# Shaping an antibody against a YbaB/EbfC family protein

How does an antibody grip a surface where charged side chains, small nonpolar patches and exposed backbone lie side by side? Every polar group it covers must give up water, and a greasy side chain offers little in return. That was the problem posed by our target, a YbaB/EbfC family DNA-binding protein from Nocardiaceae.

The target sequence: MTHARTTELDALVGRVQHRLDILRETHEQLDRIRFRVTSPDNLVTVVADGSGAMVELELAENLRSVSARRLSSTIATVAADAALAALDQREAILQSLQASLTDS

The starting antibody Fv: VH: QVQLVQSGAEVKKPGSSVKVSCKASGGSFSRLATHWVRQAPGQGLEWMGIISLAYDYEYYNQRFKGRVTITADESTSTAYMELSSLRSEDTAVYYCARRRGGKGLLYFMAVWGQGTLVTVSS VL: DIVMTQTPLSLSVTPGQPASISCRSSQSLTEDYNNKYLHWYLQKPGQSPQLLIYEGFLRYSGVPDRFSGSGSGTDFTLKISRVEAEDVGVYYCMQILEYPFTFGQGTKLEIK

In silico complex, binder last:
């Protein structure tokens, strides 16, 4: 009985540790979300993080043919697209986590 | 939930033009990109071009050498693809596709129209 | 243009057995942040294409977990752990890194 109960506790601890590993890996995945979007004219690139925040903005070197107003509109649009893409990736990762925890 | 409904099948003579429509139903025409893809009988998928009202931008696959024109009418939630100077090798099913409204990546083709058969016969 | 090359072009599988489809690109589809600019589509007989896997490995909504994507750089793989009758059709990879977007030639999956 004592030996059998120790084996049951070891199995339980193993299952709990496995679930904690899944959660930790998921947290790391979410923290590492970075999604890069470049405008179709290749002039503006934005990187968004898993909260949808812009963490990088890159502008092409050859911007002389683009008005400031057009460039500003493009930046805003690319930033929104990058944020949407990063948030969609976050949602997909969370859905995968939910499935993993439900199955285990 | 958005659906893409395309215009009906067409039979065309070589040298003529065809204009296929793609209407978003389900109430929401977003400023999302609309793609056009074709598939010749028994063949693979071929990307033709894109229109994005959000970027005021369209791009056409150079394989079509200026024969393709893609437009959109935001007020009717309808995109159009016109292919000119038709040849027998343009016989194909033509699809429109876009990302899922309300979320999704910019470059998704997750929602597809039912396809429009265009037959070019001499 | 980025050339996408699929292998095999045809695959005949006994139900319940695994299947693997390879897609190779003429240039890297992976960027600094390990995003993979590649999607997988299935076209069932008589139907429009449907999205299966996006960004190399993320399953689209409603796609069974027997489908998985992997790979990086220029070499990507779609795996089906246990093929079912409903999986018949043609599988396409597509790159979304740069215009024009391009598809692989397709891999026809049949049941033995």
């Amino acid at each position: 009985m004592t030996h059998a109960r120790t084996t049951e506790l070891d199995a339980l601890v193993g299952r709990v540790q496995h679930r904690l590993d899944i959660l930790r890996e998921t947290h790391e995945q979410l923290d590492r979300i970075r999604f890069r979007v470049t405008s179709p004219d290749n002039l503006v690139t934005v990187v968004a993080d898993g909260s949808g925040a812009m963490v990088e903005l890159e502008l092409a070197e050859n911007l002389r043919s683009v008005s400031a107003r057009r460039l500003s509109s493009t930046i805003a649009t690319v930033a929104a697209d990058a944020a949407l893409a990063a948030l969609d990736q976050r949602e997909a990762i969370l859905q995968s986590l939910q499935a993993s925890l439900t199955d285990s | 939930q958005v659906q893409l409904v395309q215009s009906g099948a067409e039979v065309k003579k070589p040298g003529s033009s065809v204009k296929v429509s793609c209407k978003a139903s389900g109430g929401s025409f977003s400023r999302l990109a609309t793609h056009w893809v074709r598939q010749a009988p028994g063949q693979g998928l071929e990307w033709m071009g894109i229109i994005s009202l959000a970027y005021d931008y369209e791009y056409y696959n150079q394989r079509f050498k200026g024969r393709v024109t893609i437009t959109a009418d935001e007020s009717t939630s309808t995109a159009y693809m016109e292919l000119s100077s038709l040849r027998s090798e343009d016989t194909a099913v033509y699809y429109c596709a876009r990302r899922r409204g309300g979320k999704g990546l910019l470059y998704f083709m997750a929602v597809w129209g039912q396809g429009t058969l265009v037959t070019v016969s001499s | 243009d980025i050339v996408m090359t699929q292998t095999p072009l045809s695959l005949s599988v006994t139900p319940g057995q695994p299947a693997s489809i390879s897609c190779r690109s003429s240039q890297s589809l992976t960027e600094d942040y390990n995003n993979k600019y590649l999607h997988w589509y299935l076209q069932k007989p008589g139907q429009s294409p449907q999205l299966l896997i996006y960004e190399g490995f993320l399953r689209y909504s409603g796609v069974p977990d027997r489908f998985s994507g992997s790979g990086s750089g220029t070499d990507f793989t779609l795996k089906i752990s246990r093929v079912e009758a409903e999986d018949v059709g043609v599988y396409y990879c597509m790159q979304i890194l740069e215009y024009p977007f391009t598809f692989g030639q397709g891999t026809k999956l049949e049941i033995k």

All structures and outcomes were computed rather than measured, with each effect judged by comparing predicted interfaces. HC and LC mark the antibody's heavy and light chains, each numbered sequentially, and residues without a prefix belong to the target. Each step was built on and compared with the reference, the best design up to that point.

## Step 1: HC L105G

We began in CDR-H3, where HC L105 lay against F35 and A85. Replacing it with glycine left predicted binding about the same, and the reference stood. The glycine only grazed D81, but HC L106 reached P40 and LC N35 bonded to the R36 backbone, perhaps compensating.

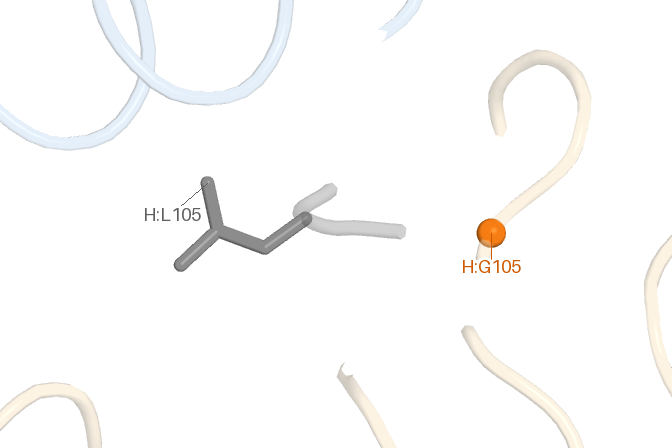
HC L105G, with the old binder overlaid on the new pose, old residue gray and new orange; target residues, blue in other close-ups, were too distant to draw. Here and below, any dashes link polar atoms that lie close in one sampled model; the text follows the consensus of the predictions, so the two can differ.

## Step 2: HC G104K and LC E55L

HC G104 brushed L84, while LC E55, in CDR-L2, touched F35 and hydrogen-bonded to Q89. Together the mutations made little difference to predicted binding and were dropped. In an altered pose, the lysine met E91 and the leucine kept F35, but HC Y55 lost its bond to D81. Gains and losses may have cancelled.

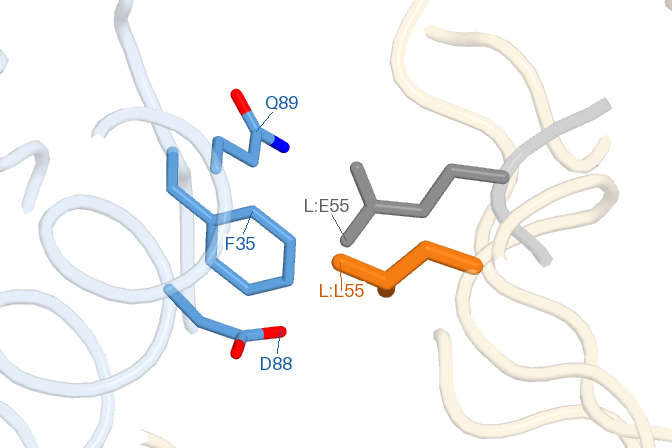
LC E55L beside target F35, D88 and Q89.

## Step 3: LC N35V

In CDR-L1, LC N35 rested on F35 and hydrogen-bonded to Q89 and the R34 backbone. Valine was predicted to weaken binding. The complex could not be modelled reliably, so the missing amide was only a plausible cause.

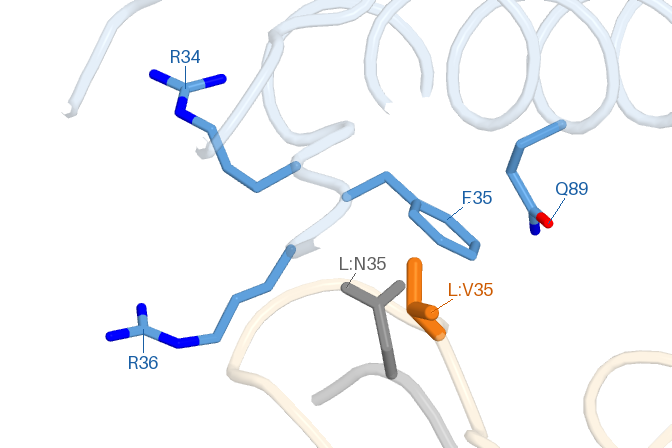
LC N35V with target R34, F35, R36 and Q89.

## Step 4: HC L106W

Back in CDR-H3, HC L106 made only glancing contact with V37 and D81. The tryptophan variant was predicted to bind far more tightly and became the reference. The new residue hydrogen-bonded to the T38 backbone and covered S39 and P40, while CDR-H2 added contacts with T74, R70 and D41. This closer fit probably outweighed lost hydrogen bonds to D81 and Q89.

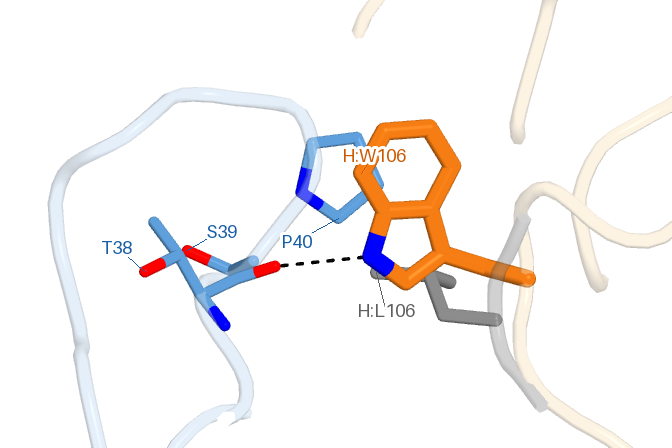
HC L106W near target T38, S39 and P40, with the old binder overlaid on the new pose.

## Step 5: HC Y57F and HC Y107W

HC Y57, in CDR-H2, lay over P40 and D41, and HC Y107 skimmed F35. This pair was predicted to weaken binding. Phenylalanine kept both partners and tryptophan reached V37, so the contacts did not explain the loss.

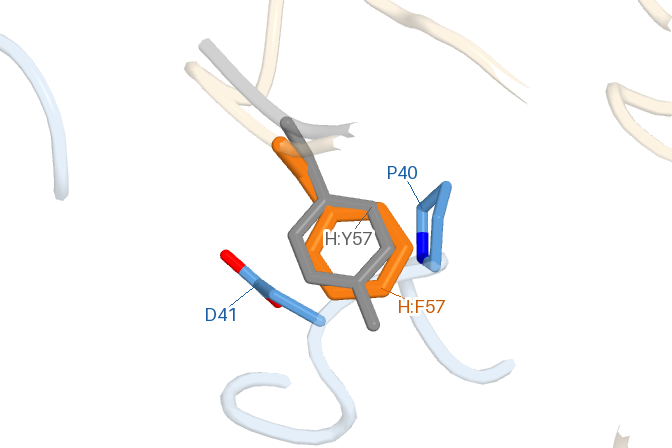
HC Y57F beside target P40 and D41.

## Step 6: LC N35P

LC N35 now touched F35 and R36 and bonded to the R36 backbone. With proline, the antibody was predicted to bind more weakly. Proline found no lasting partner, the antibody moved, and LC Y33 left R34, R36 and V47. Having no hydrogen-bond donor likely made proline a poor match for this strand.

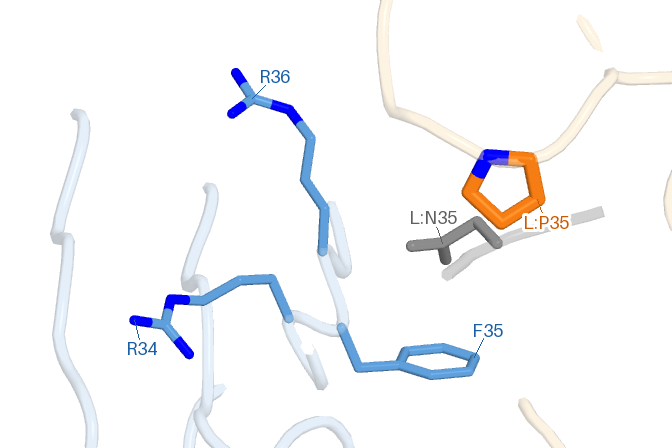
LC N35P with target R34, F35 and R36.

## Step 7: LC E31N and LC F57W

LC E31 formed a salt bridge from CDR-L1 to R36, while LC F57, in CDR-L2, scarcely reached Q89 and A92. The combination was predicted to strengthen binding, and both mutations entered the reference. Asparagine gave up the bridge, but the larger ring settled onto Q89 and A92, and CDR-L1 gained bonds to the R34 and R36 backbone. Either mutation could have been responsible.

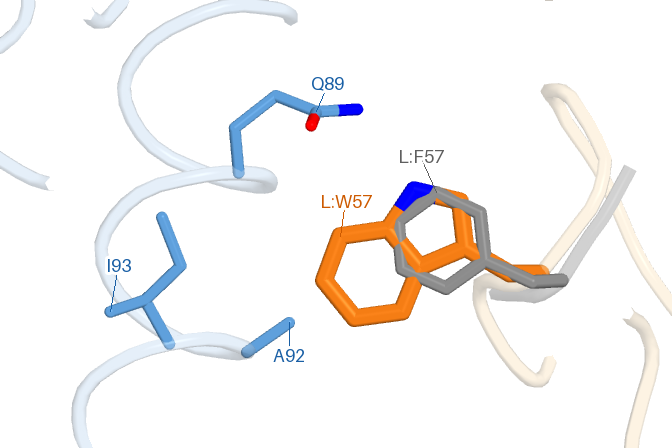
LC F57W near target Q89, A92 and I93.

## Step 8: LC L58S and LC Y99F

LC L58 leaned on D88, and LC Y99, in CDR-L3, touched P40 and bonded to its backbone. Predicted binding weakened with these mutations. Serine fell out of regular contact, and phenylalanine kept P40 without the hydrogen bond. Either loss might have mattered.

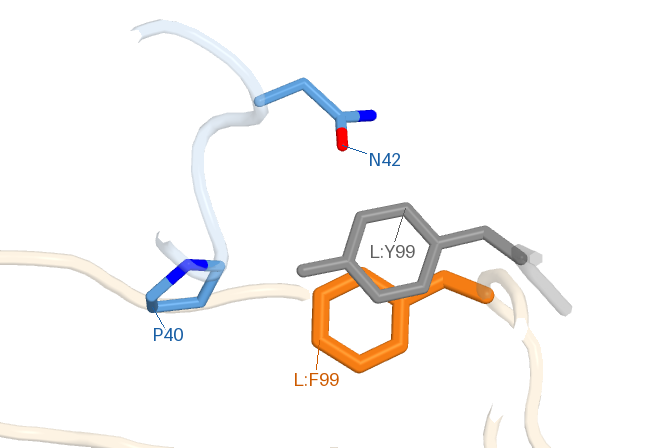
LC Y99F beside target P40 and N42.

## Step 9: HC L105G and HC W106I

HC L105 contacted D81 and A85, while HC W106 held the T38 backbone, S39 and P40. The double variant was predicted to bind more tightly and took over as the reference. Glycine brushed D88, isoleucine nestled against V37, and salt bridges formed from HC D56 to R70 and HC K103 to E91. A slimmer loop may have let those charges pair. The glycine had been neutral alone, but in a different background, so the credit stayed with the pair.

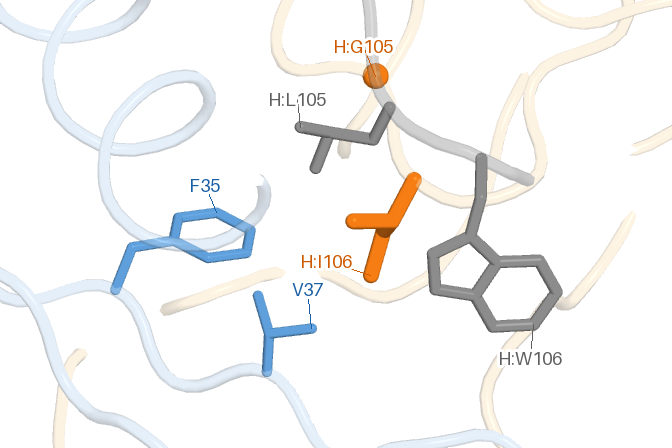
HC W106I and HC L105G near target F35 and V37, with the old binder overlaid on the new pose.

## Step 10: HC D56R

HC D56 held R70 through a salt bridge and a backbone hydrogen bond. Reversing its charge was predicted to weaken binding. The arginine hardly met R70, as expected if the two positive groups repelled each other.

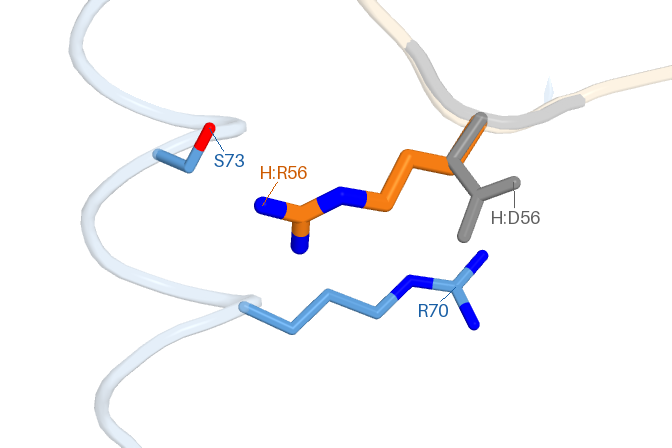
HC D56R with target R70 and S73.

## Step 11: LC E55S

LC E55 still rested against F35. Shortening it to serine had no clear effect on predicted binding, so glutamate stayed. Serine only grazed the ring, and HC I106 picked up D81, suggesting that the original contact was minor or easily replaced.

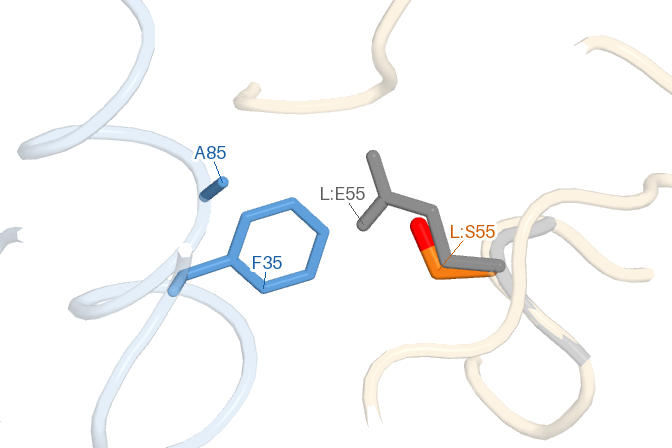
LC E55S beside target F35 and A85.

## Step 12: HC Y57F and LC Y99I

Both tyrosines touched P40, and HC Y57 also bonded to its backbone and contacted D41. The variant was predicted to bind about as well as the reference, which was retained. Phenylalanine kept P40 and D41 without the bond, isoleucine nearly lost P40, and LC Y37 gained F35. Neither hydroxyl seemed essential here.

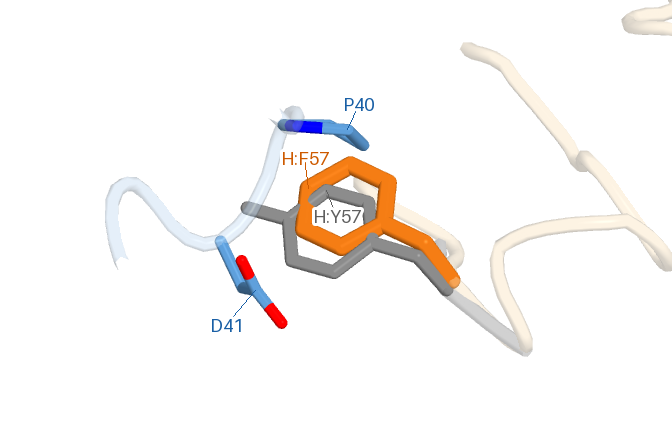
HC Y57F near target P40 and D41.

## Step 13: HC Y57E

Next, glutamate replaced that same tyrosine over P40 and D41. Predicted binding was essentially unchanged, and tyrosine remained. Glutamate touched only P40, which suggested that this position did not require a ring.

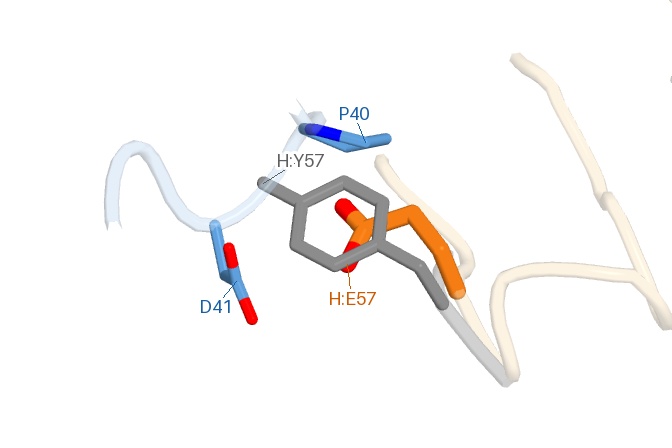
HC Y57E with target P40 and D41.

## Step 14: HC D56Q and HC R99L

These residues each made a salt bridge, HC D56 to R70 and HC R99, in CDR-H3, to D81. Neutralizing both was predicted to weaken binding. Glutamine kept the backbone bond to R70, but leucine disengaged, and CDR-H3 lost links to E91, D88 and V37. Lost charge pairing was a likely cause, though the two effects could not be separated.

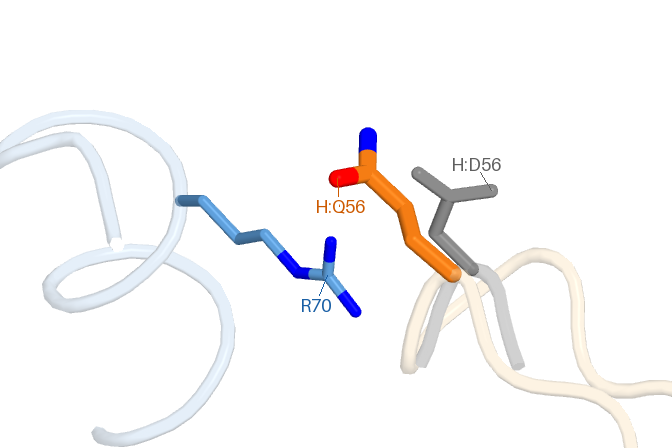
HC D56Q beside target R70.

## Step 15: LC N35I

By now LC N35 bonded to the backbone of both R34 and R36 while touching F35. The isoleucine variant was predicted to bind far more weakly. No trustworthy arrangement emerged, but isoleucine, like valine, had no polar side chain to offer the strand, which probably contributed.

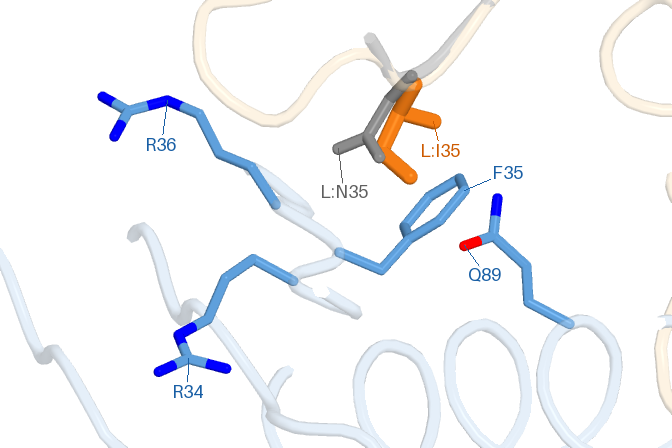
LC N35I overlaid on the earlier design's pose, with target R34, F35, R36 and Q89.

## Step 16: HC K103R and LC N35Q

HC K103 paired with E91, and LC N35 spanned the backbone from R34 to R36. Together, these mutations were predicted to weaken binding greatly. Arginine preserved the bridge, while glutamine kept F35 and the R36 bond but missed R34. LC Y37 and LC Y54 also lost hydrogen bonds. The longer amide may have fitted poorly, although arginine could have shared the blame.

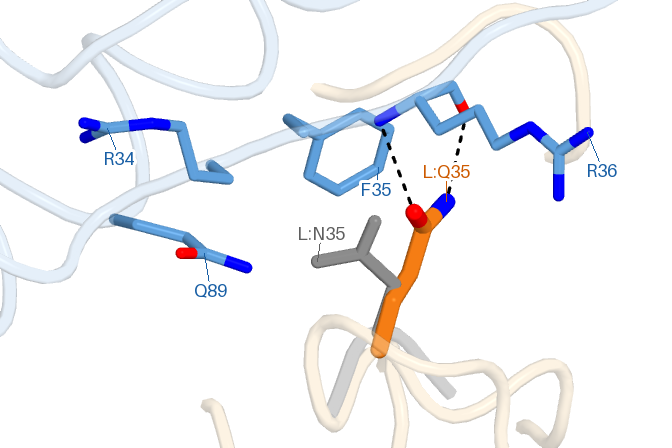
LC N35Q near target R34, F35, R36 and Q89.

## Step 17: LC Y54F

The framework residue LC Y54 lay against D88 and hydrogen-bonded to it. Without its hydroxyl, the antibody was predicted to bind more weakly. Phenylalanine touched D88 and A92 in a changed pose, and HC R99 switched its bridge from D81 to D88. The hydroxyl had probably helped align the antibody along this helix.

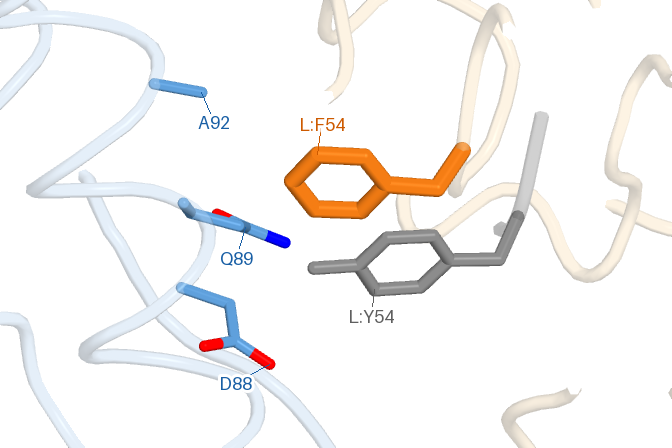
LC Y54F with target D88, Q89 and A92.

## Step 18: HC Y55W and LC Y37R

HC Y55 sat among S39, P40, T74, T77 and V78 and hydrogen-bonded to D81, while LC Y37 bonded to the R36 backbone. Much weaker binding was predicted for this pair. Arginine kept the backbone bond and added F35, but tryptophan lost S39, V78 and D81, and the HC K103 bridge to E91 broke. The bulkier ring may have suited that niche badly, or the added positive charge may have been unwelcome near R34 and R36.

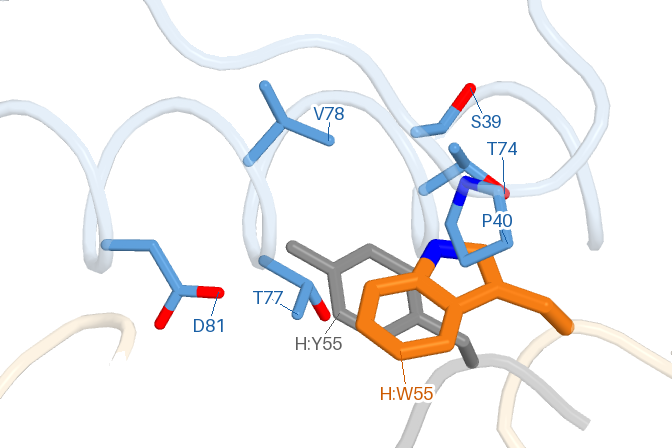
HC Y55W among target S39, P40, T74, T77, V78 and D81.

## The design with HC L105G, HC L106I, LC E31N and LC F57W

The reference from step 9 ranked best overall and was predicted to bind far more tightly than the start.

Its sequence: VH: QVQLVQSGAEVKKPGSSVKVSCKASGGSFSRLATHWVRQAPGQGLEWMGIISLAYDYEYYNQRFKGRVTITADESTSTAYMELSSLRSEDTAVYYCARRRGGKGGIYFMAVWGQGTLVTVSS VL: DIVMTQTPLSLSVTPGQPASISCRSSQSLTNDYNNKYLHWYLQKPGQSPQLLIYEGWLRYSGVPDRFSGSGSGTDFTLKISRVEAEDVGVYYCMQILEYPFTFGQGTKLEIK

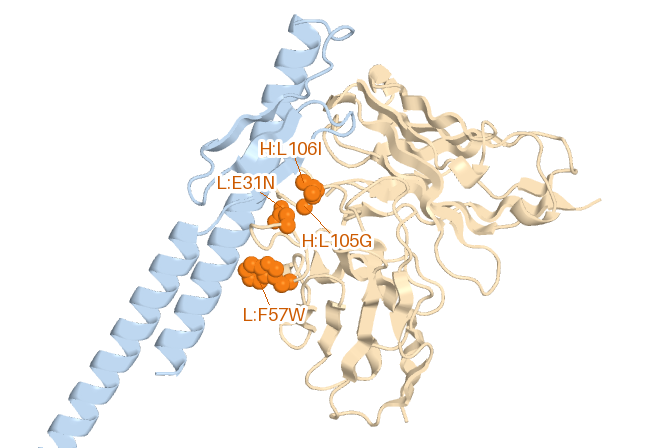
The whole final complex, target pale blue and antibody pale orange, with side chains that differ from the start as orange spheres.

So what did this target want? Along the R34 to R36 strand, the predictions favored a short amide at LC N35 that could bond to backbone, flanked by LC Y33 and LC Y37. On the helices they favored complementary charges, with HC D56 facing R70, HC R99 facing D81 and HC K103 facing E91, although only the first was tested alone. They also favored the LC Y54 hydroxyl at D88.

For shape, the preferred design placed HC Y55 between the P40 loop and the helix, LC W57 over Q89 and A92, and a compact HC G105 and HC I106 segment by V37, each supported by paired mutations. HC Y57 and LC E55 looked more forgiving.

The predictions argued against replacing LC N35, putting a positive charge opposite R70, removing the LC Y54 hydroxyl, or combining a larger ring at HC Y55 with arginine at LC Y37. Above all, they favored giving the target's polar groups partners of matching charge and reach.